# Substitutions in an antibody Fv designed against YjcF

The target was YjcF, a putative bacterial N-acetyltransferase.

Target sequence: MTSRVVSEVEHGSPLYRECVALRLAVLRTPLGLSFTEDELQRESASLHLVCHDGQNLVGCLVLVPLADGEIKMRQVAVAPETQGRGIGRSLVDASETLARHRGFTLMTLHARTTAVPFYERLGYETVGDEFEEVTVPHRAMQKRL

Starting Fv, with its heavy (HC) and light (LC) chains each numbered sequentially: VH: QVQLQESGPGLVKPSETLSLTCTVSGFSIVWNGWHWVRQAPGKGLEWLGVIYYRVRLSYNTPFTSRLTISVDTSKNQFSLKLSSVTAADTAVYYCARGFDGYLDHWGQGTLVTVSS VL: EIVLTQSPDFQSVTPKEKVTITCRASQSVKQYLHWYQQKPDQSPKLLIKHASTLVSGIPSRFSGSGSGTDFTLTINSLEAEDAATYYCQQSHSLPYTFGQGTKLEIK

This is the structural model for those sequences.
């Protein structure tokens, strides 16, 4: 049994910086993009989750609290070397648990169109039409918590 | 069992480039951060920089223009190049594995002397 | 850049006594402070991570405490094998920095 752990990390901590490196590699570098310092500073109020398997950082995401009991999941990144091992599901499950504990009632996200089936299997439904974000087609999705 | 081993020339002429390689066994270099730290004779530890497999994260400010850290995943190695060296760069150089801000595995260190 | 100042620079200690080494940061590093032991001609060895968490395999006579700017490494009953130089290191901010070291010798 591997010791997979999902935990919250502090913005600006050493482990947060490792999460930013993973997010850059998975989400931005393939598109020729990076993060600005302002983007990263604006996440100081967000909740940051990390998944590690032993000492391997295998995934992370960002939760952005919004008004009226809504929380938005962003920046879901899973190391390519671990695909098909349920890391994304572990991160989403932990996010929903944390969000419920903090009193949120609605989880929202923008999924890349290719990831829509993954979120549908986790109980998310699409909202509205396909749109472009960071040069890639996306769908808005939500789940009542 | 994670082991790190530094290798490279022990003597480098002033103004030339210091080049070292760290070979990692028992753990894949695609995970974690990989660090270089040095120690001048009789002095304390000085952090030089870190690399993640896909992204250069940071170097210590005095070294930004002279320092390159790189990774070769096919050999499970990471490397240090320090250009334009002077006698002040004489030190024992350590490679180390990082996690969550701490350095939990270190190589044995290799002395590099900068001398004519 | 965050400066870490250790105290004392040097201490000569009788076996079985309690040893206290301090590390003061020039600004808050929260709990992101770590302690290393370096014996002569050896590489550093991690003892304590995140101010107070003892690393697996390190004897329980070692402990750490503190947060923010003031940190302490304690060796509760000194053994001869503990003669070494001890370093604190912060990872709160880049670049990582080390304290100047505390050399511990046995009387």
């Amino acid at each position: 049994m591997t010791s997979r752990v999902v935990s919250e990390v502090e913005h600006g901590s050493p482990l947060y910086r490792e999460c930013v490196a993973l997010r850059l590699a998975v989400l931005r570098t393939p598109l020729g993009l990076s993060f600005t310092e302002d983007e990263l500073q604006r996440e100081s109020a967000s909740l940051h989750l990390v998944c590690h398997d032993g000492q391997n950082l295998v995934g992370c995401l960002v939760l952005v609290p919004l008004a009226d009991g809504e929380i938005k999941m962003r920046q879901v990144a899973v190391a390519p070397e671990t695909q098909g091992r349920g890391i994304g599901r572990s991160l989403v499950d932990a996010s929903e648990t944390l969000a419920r504990h903090r009193g949120f009632t609605l989880m929202t996200l923008h999924a890349r169109t290719t990831a829509v089936p993954f979120y549908e299997r986790l109980g998310y439904e699409t909202v509205g039409d396909e749109f472009e974000e960071v040069t890639v087609p996306h769908r808005a999705m939500q789940k009542r918590l | 069992q994670v082991q790190l081993q530094e290798s490279g020339p022990g003597l480098v002429k002033p103004s030339e480039t210091l080049s070292l390689t760290c070979t990692v066994s028992g753990f894949s270099i695609v995970w974690n951060g990989w660090h270089w730290v040095r120690q001048a004779p009789g002095k304390g530890l000085e952090w030089l920089g870190v690399i993640y497999y896909r992204v250069r994260l940071s170097y210590n400010t005095p070294f930004t223009s002279r320092l390159t850290i790189s990774v070769d995943t096919s050999k499970n190695q990471f490397s240090l190049k320090l250009s334009s060296v002077t006698a002040a760069d004489t030190a024992v150089y350590y490679c180390a594995r990082g996690f969550d801000g701490y350095l939990d595995h270190w190589g044995q260190g290799t002395l590099v002397t900068v001398s004519s | 850049e965050i400066v870490l100042t250790q105290s004392p620079d040097f201490q000569s200690v009788t076996p079985k006594e309690k040893v206290t080494i301090t590390c003061r940061a020039s600004q808050s590093v929260k709990q992101y402070l770590h302690w290393y032991q370096q014996k002569p001609d050896q590489s550093p060895k991690l003892l304590i991570k995140h101010a107070s968490t003892l690393v697996s395999g390190i004897p329980s006579r070692f402990s750490g405490s503190g947060s923010g700017t003031d940190f302490t490494l304690t060796i509760n009953s000194l053994e001869a094998e503990d003669a070494a130089t001890y370093y604190c290191q912060q990872s709160h901010s880049l670049p990582y920095t080390f304290g100047q070291g505390t050399k511990l010798e046995i009387k």

Nothing was measured in the laboratory: all structures were predicted, and each effect was judged by a computed interface score.

## Step 1: HC Y52R

The substitution HC Y52R, in CDR-H2, was predicted to be very harmful. The tyrosine had rested against E18 and A21 on a target helix, and with arginine the complex could no longer be modelled with confidence. Arginine might seem a natural partner for the glutamate, but the result suggested that a broad aromatic ring suited this surface better than a flexible positive side chain. The starting design remained the parent sequence, the best so far and the basis for the next variant.

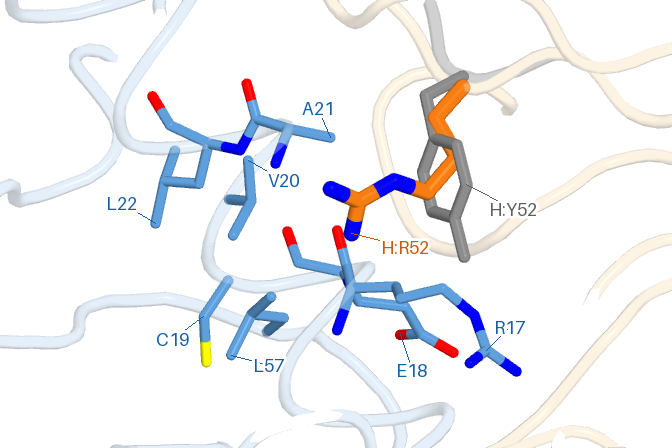
HC Y52R laid onto the parent's pose near target R17, E18 and A21, with the old side chain gray, the new one orange and target residues blue. In every panel, a dashed line is a polar contact in that particular model; the text counts only contacts that most of the models share.

## Step 2: HC G101I + LC Y32L + LC H92Q

The combination HC G101I + LC Y32L + LC H92Q was far inferior by the score and was discarded. In the parent sequence, HC G101 of CDR-H3 grazed target P14 and E18. LC Y32 of CDR-L1 hydrogen-bonded to target E10 and lay against S13 and P14, while LC H92 of CDR-L3 bonded through its backbone to target R17.

The variant had no reliable placement. Leucine lacks the hydroxyl that lets tyrosine bond to a carboxylate, and isoleucine may have crowded a space that fitted glycine, but no single substitution could be blamed.

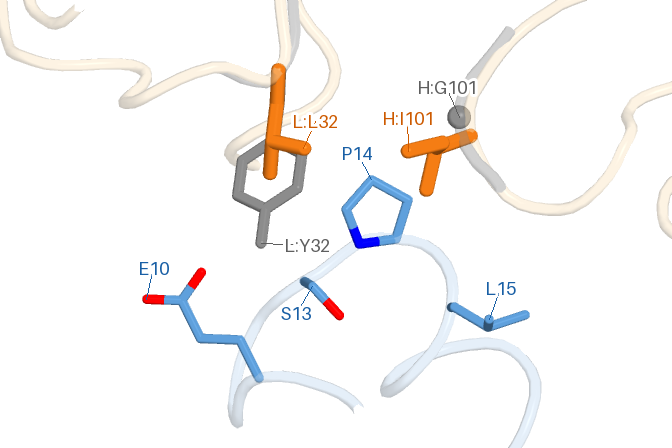
LC Y32L and HC G101I laid onto the parent's pose beside target E10, S13, P14 and L15.

## Step 3: HC V55Y

HC V55Y, in CDR-H2, was predicted to do considerable harm, so valine stayed. Its small branched side chain had made a hydrophobic contact with L24 on the target helix. The tyrosine variant gave no dependable model, possibly because the ring was too large for the space.

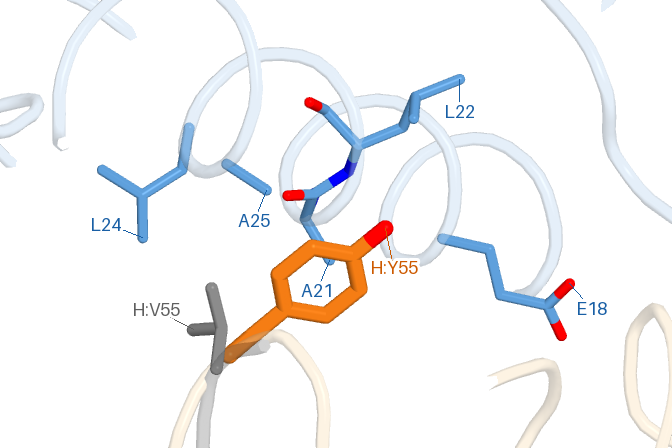
HC V55Y with target A21, L22, L24 and A25.

## Step 4: LC V55E

On the other chain, LC V55E was superior by the score and entered the parent sequence. Neither valine nor glutamate at this CDR-L2 position touched the target consistently. A hydrophobic side chain had become a charged one, but the contacts did not explain the gain.

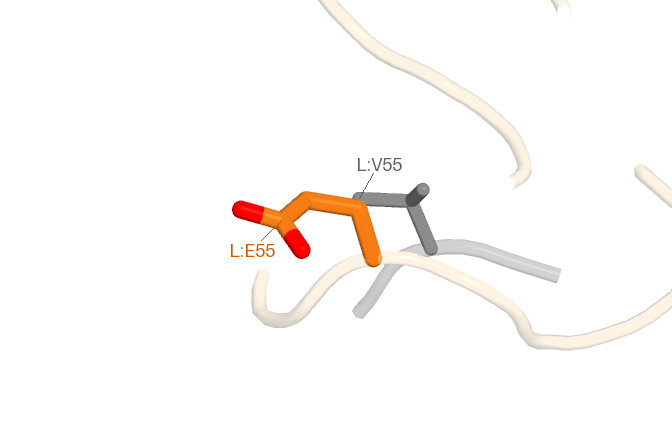
LC V55E, with no target residue near enough to be drawn.

## Step 5: HC L57T

The prediction for HC L57T, in CDR-H2, was strongly harmful, and the parent sequence was kept. The leucine had no lasting contact with the target, yet the shorter, more polar threonine left the Fv without a convincing placement. An indirect effect on the loop's shape was possible, although the contacts offered no explanation.

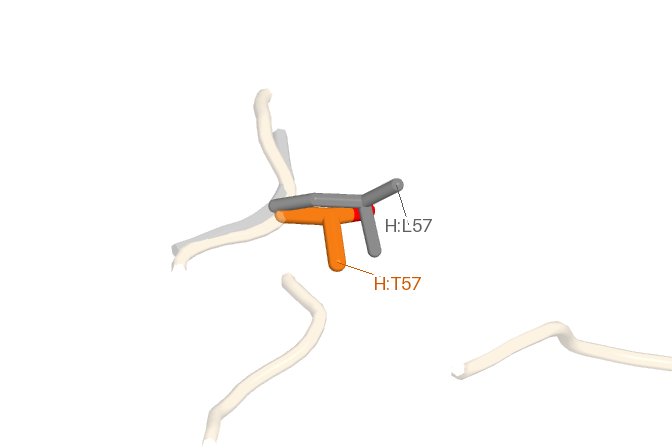
HC L57T laid onto the parent's pose, with no target residue close enough to show.

## Step 6: LC K30P

With LC K30P, in CDR-L1, the design became far inferior by the score, and the change was dropped. The lysine had formed a salt bridge with E10 in a target loop, whereas the variant's position was uncertain. Proline both removes the charge and restricts the backbone, and either could have accounted for the loss.

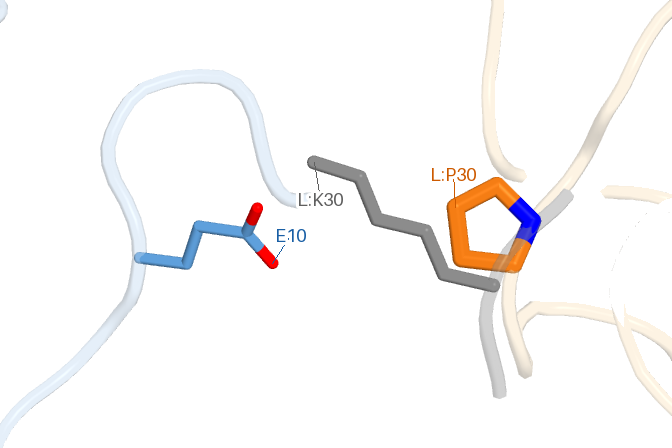
LC K30P beside target E10.

## Step 7: HC Y53T

HC Y53T was predicted to be highly harmful and was not retained. This CDR-H2 tyrosine had covered A21 and L22, a nonpolar patch on the target helix. No trustworthy complex emerged with threonine, which was probably too short to cover the same surface.

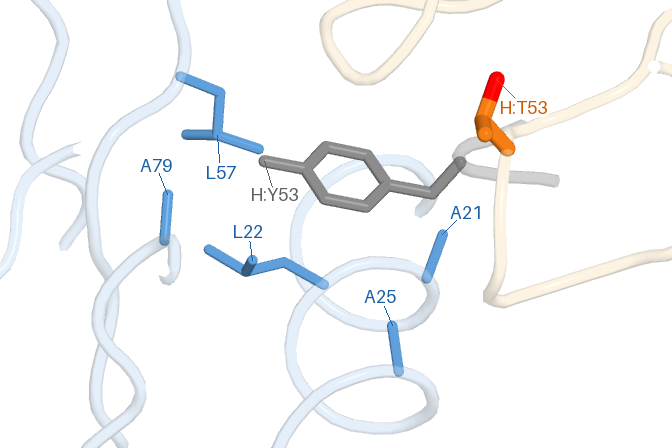
HC Y53T laid onto the parent's pose among target A21, L22, A25 and L57.

## Step 8: HC F99T

In CDR-H3, HC F99T proved much inferior by the score, leaving the parent sequence unchanged. The phenylalanine had nestled against target L15, H52 and Q55, where a helix, a strand and a loop came together. The variant could not be placed reliably, which suggested that a small polar side chain could not span this junction as the ring had.

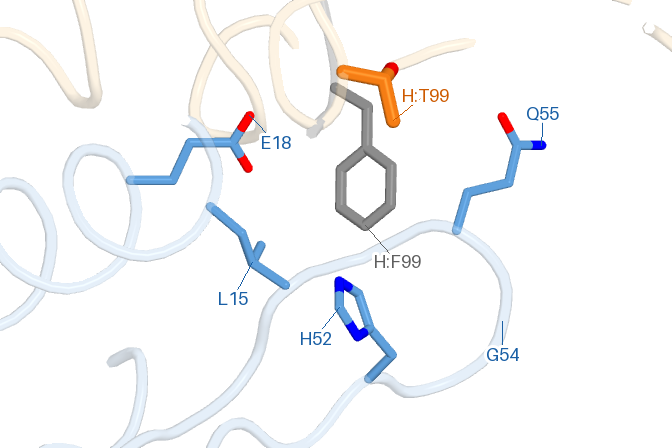
HC F99T with target L15, E18, H52 and Q55.

## Step 9: LC K30Y

LC K30Y was predicted to be severely harmful and was set aside. Tyrosine could not reproduce the lysine's salt bridge to target E10, and the model settled on no clear arrangement. Because tyrosine lacks proline's backbone restriction, loss of the positive charge was the simplest inference covering both this result and step 6.

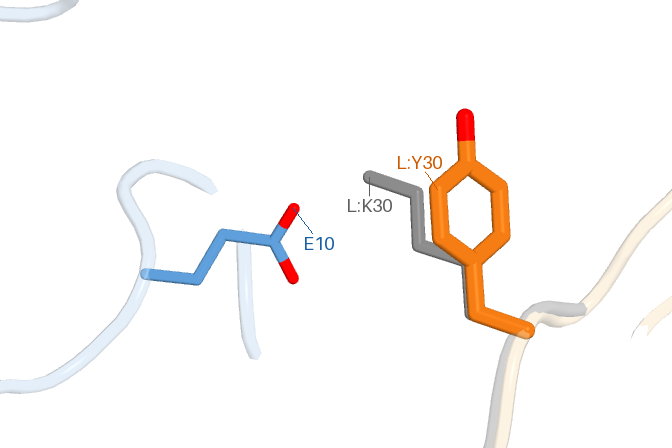
LC K30Y laid onto the parent's pose next to target E10.

## Step 10: HC G33V + HC R56L + HC S58D

Together, HC G33V + HC R56L + HC S58D were predicted to be helpful, and all three joined the parent sequence. In CDR-H1, the new valine leaned on target E18, where glycine had made no regular contact. In CDR-H2, HC R56 had touched target A21, but its leucine replacement had no consistent partner, nor did either residue at HC position 58.

Nearby, HC W31 gained contact with target V26 and a backbone-to-backbone hydrogen bond with target L57. HC N32 moved its hydrogen bond from the backbone of target Q55 to N56, and HC Y52 lost contact with target E18. A closer fit of CDR-H1 may have contributed, but the credit belonged to the group.

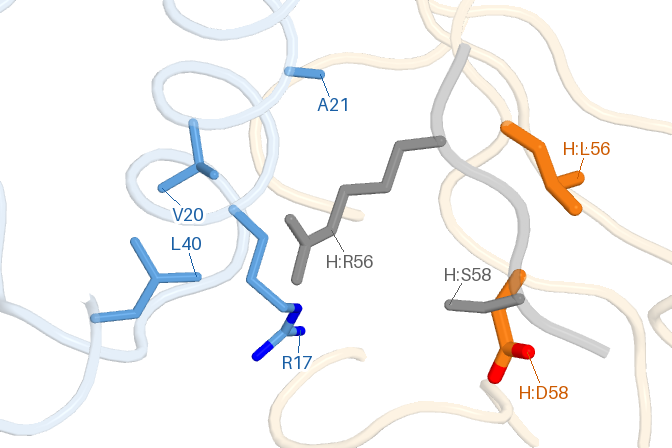
HC R56L and HC S58D near target R17, V20 and A21.

## Step 11: HC L57T

Made in the new parent sequence, HC L57T was far superior by the score and was carried forward. By then the leucine lay against target R17 and E18, whereas threonine only brushed R17. HC Y52 gained contact with those same residues, and HC Y53 with target A21. HC W31 gave up its contact with target A79 and its hydrogen bonds to target L57 and E81.

The smaller side chain probably made room for HC Y52 on the helix. The same substitution had been predicted to be very harmful in step 5, so its value depended on the background introduced in step 10.

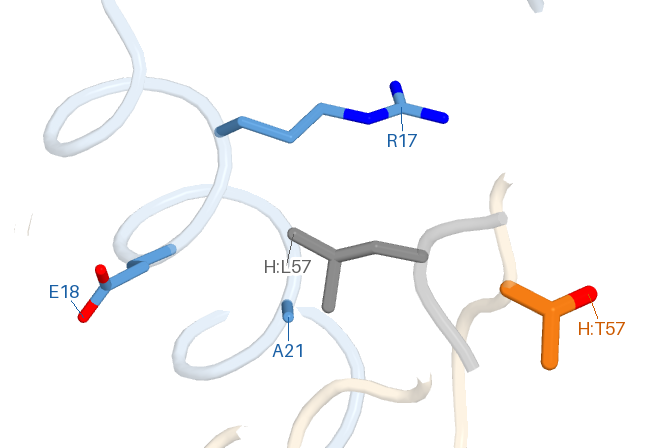
HC L57T beside target R17, E18 and A21.

## Step 12: HC V55E

A large harmful effect was predicted for HC V55E, and it was rejected. Valine had fitted against target A21, L24 and A25, while glutamate merely skimmed T29. HC Y53 also lost target L57, and HC L56 shifted from target R17 to L24. Burying a carboxylate is costly, which plausibly kept it away from this nonpolar patch.

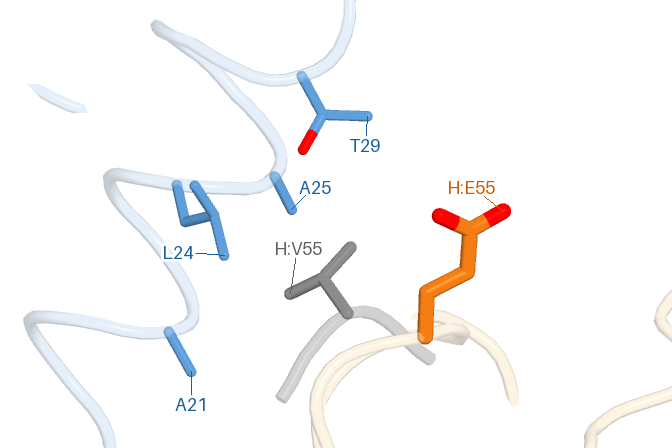
HC V55E with target A21, L24, A25 and T29.

## Step 13: LC Y96W

LC Y96W, in CDR-L3, was predicted to be harmless, but it brought no clear gain and was not adopted. Tyrosine had made only glancing contact with target P14, and tryptophan made none that persisted. The hydrogen bond from HC D100 to the backbone of target L15 also disappeared, apparently at little net cost.

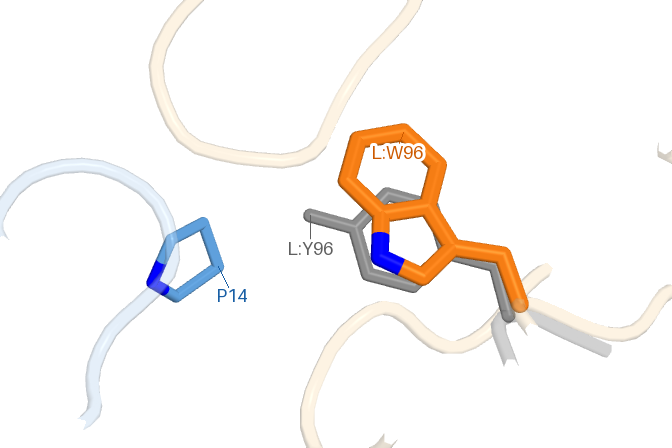
LC Y96W near target P14.

## Step 14: HC V55M

By the score, HC V55M was inferior to the parent sequence, which kept its valine. Methionine preserved the contact with target A25 and reached T29, but lost A21 and L24. Its penalty was milder than those of tyrosine and glutamate, suggesting that the site favored a side chain both hydrophobic and compact.

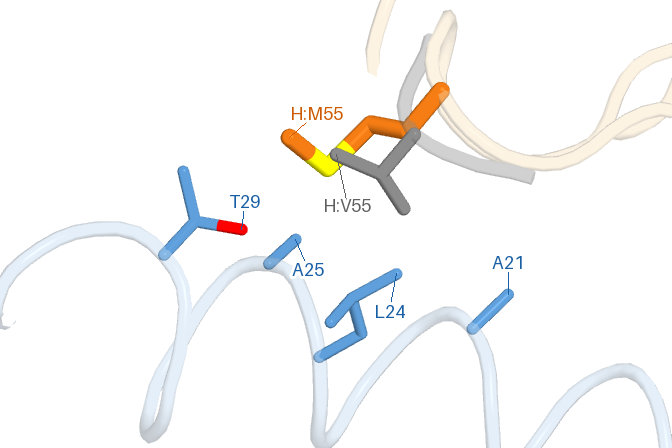
HC V55M among target A21, L24, A25 and T29.

## The best design and what YjcF favored

The best design came from step 11 and carried HC G33V + HC R56L + HC L57T + HC S58D + LC V55E. It was far superior to the start by the score, and its interface was predicted with confidence.

Final sequence: VH: QVQLQESGPGLVKPSETLSLTCTVSGFSIVWNVWHWVRQAPGKGLEWLGVIYYRVLTDYNTPFTSRLTISVDTSKNQFSLKLSSVTAADTAVYYCARGFDGYLDHWGQGTLVTVSS VL: EIVLTQSPDFQSVTPKEKVTITCRASQSVKQYLHWYQQKPDQSPKLLIKHASTLESGIPSRFSGSGSGTDFTLTINSLEAEDAATYYCQQSHSLPYTFGQGTKLEIK

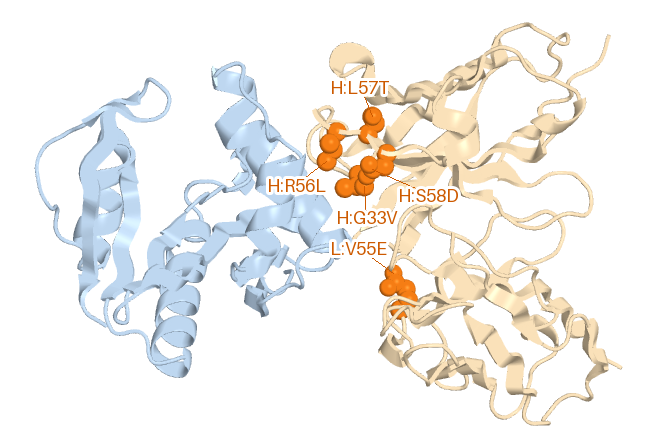
The whole final complex, with the target pale blue, the Fv pale orange and side chains that differ from the start as orange spheres.

The predictions favored aromatic rings at HC 52 and 53 along the target helix from R17 to L22, and a compact hydrophobic residue at HC 55 against target A21, L24 and A25. They also favored phenylalanine at HC 99, between target L15 and the H52 to L57 segment, and a positive charge at LC 30 opposite target E10. Threonine was preferred at HC 57 only once HC V33, L56 and D58 were present, and glutamate at LC 55 helped without a persistent contact.

Other contacts in the final model were never tested alone. HC W31 covered target L22, A25, V26, P80 and E81, HC D58 formed a salt bridge with target R17, and LC Y32 bonded to target E10. HC R97, Y102 and D104, with LC K49, surrounded target Q55 with hydrogen bonds.

The changes to avoid, by these predictions, were small or charged replacements for the central aromatic rings, long, bulky or acidic residues at HC 55, and loss of the lysine facing target E10.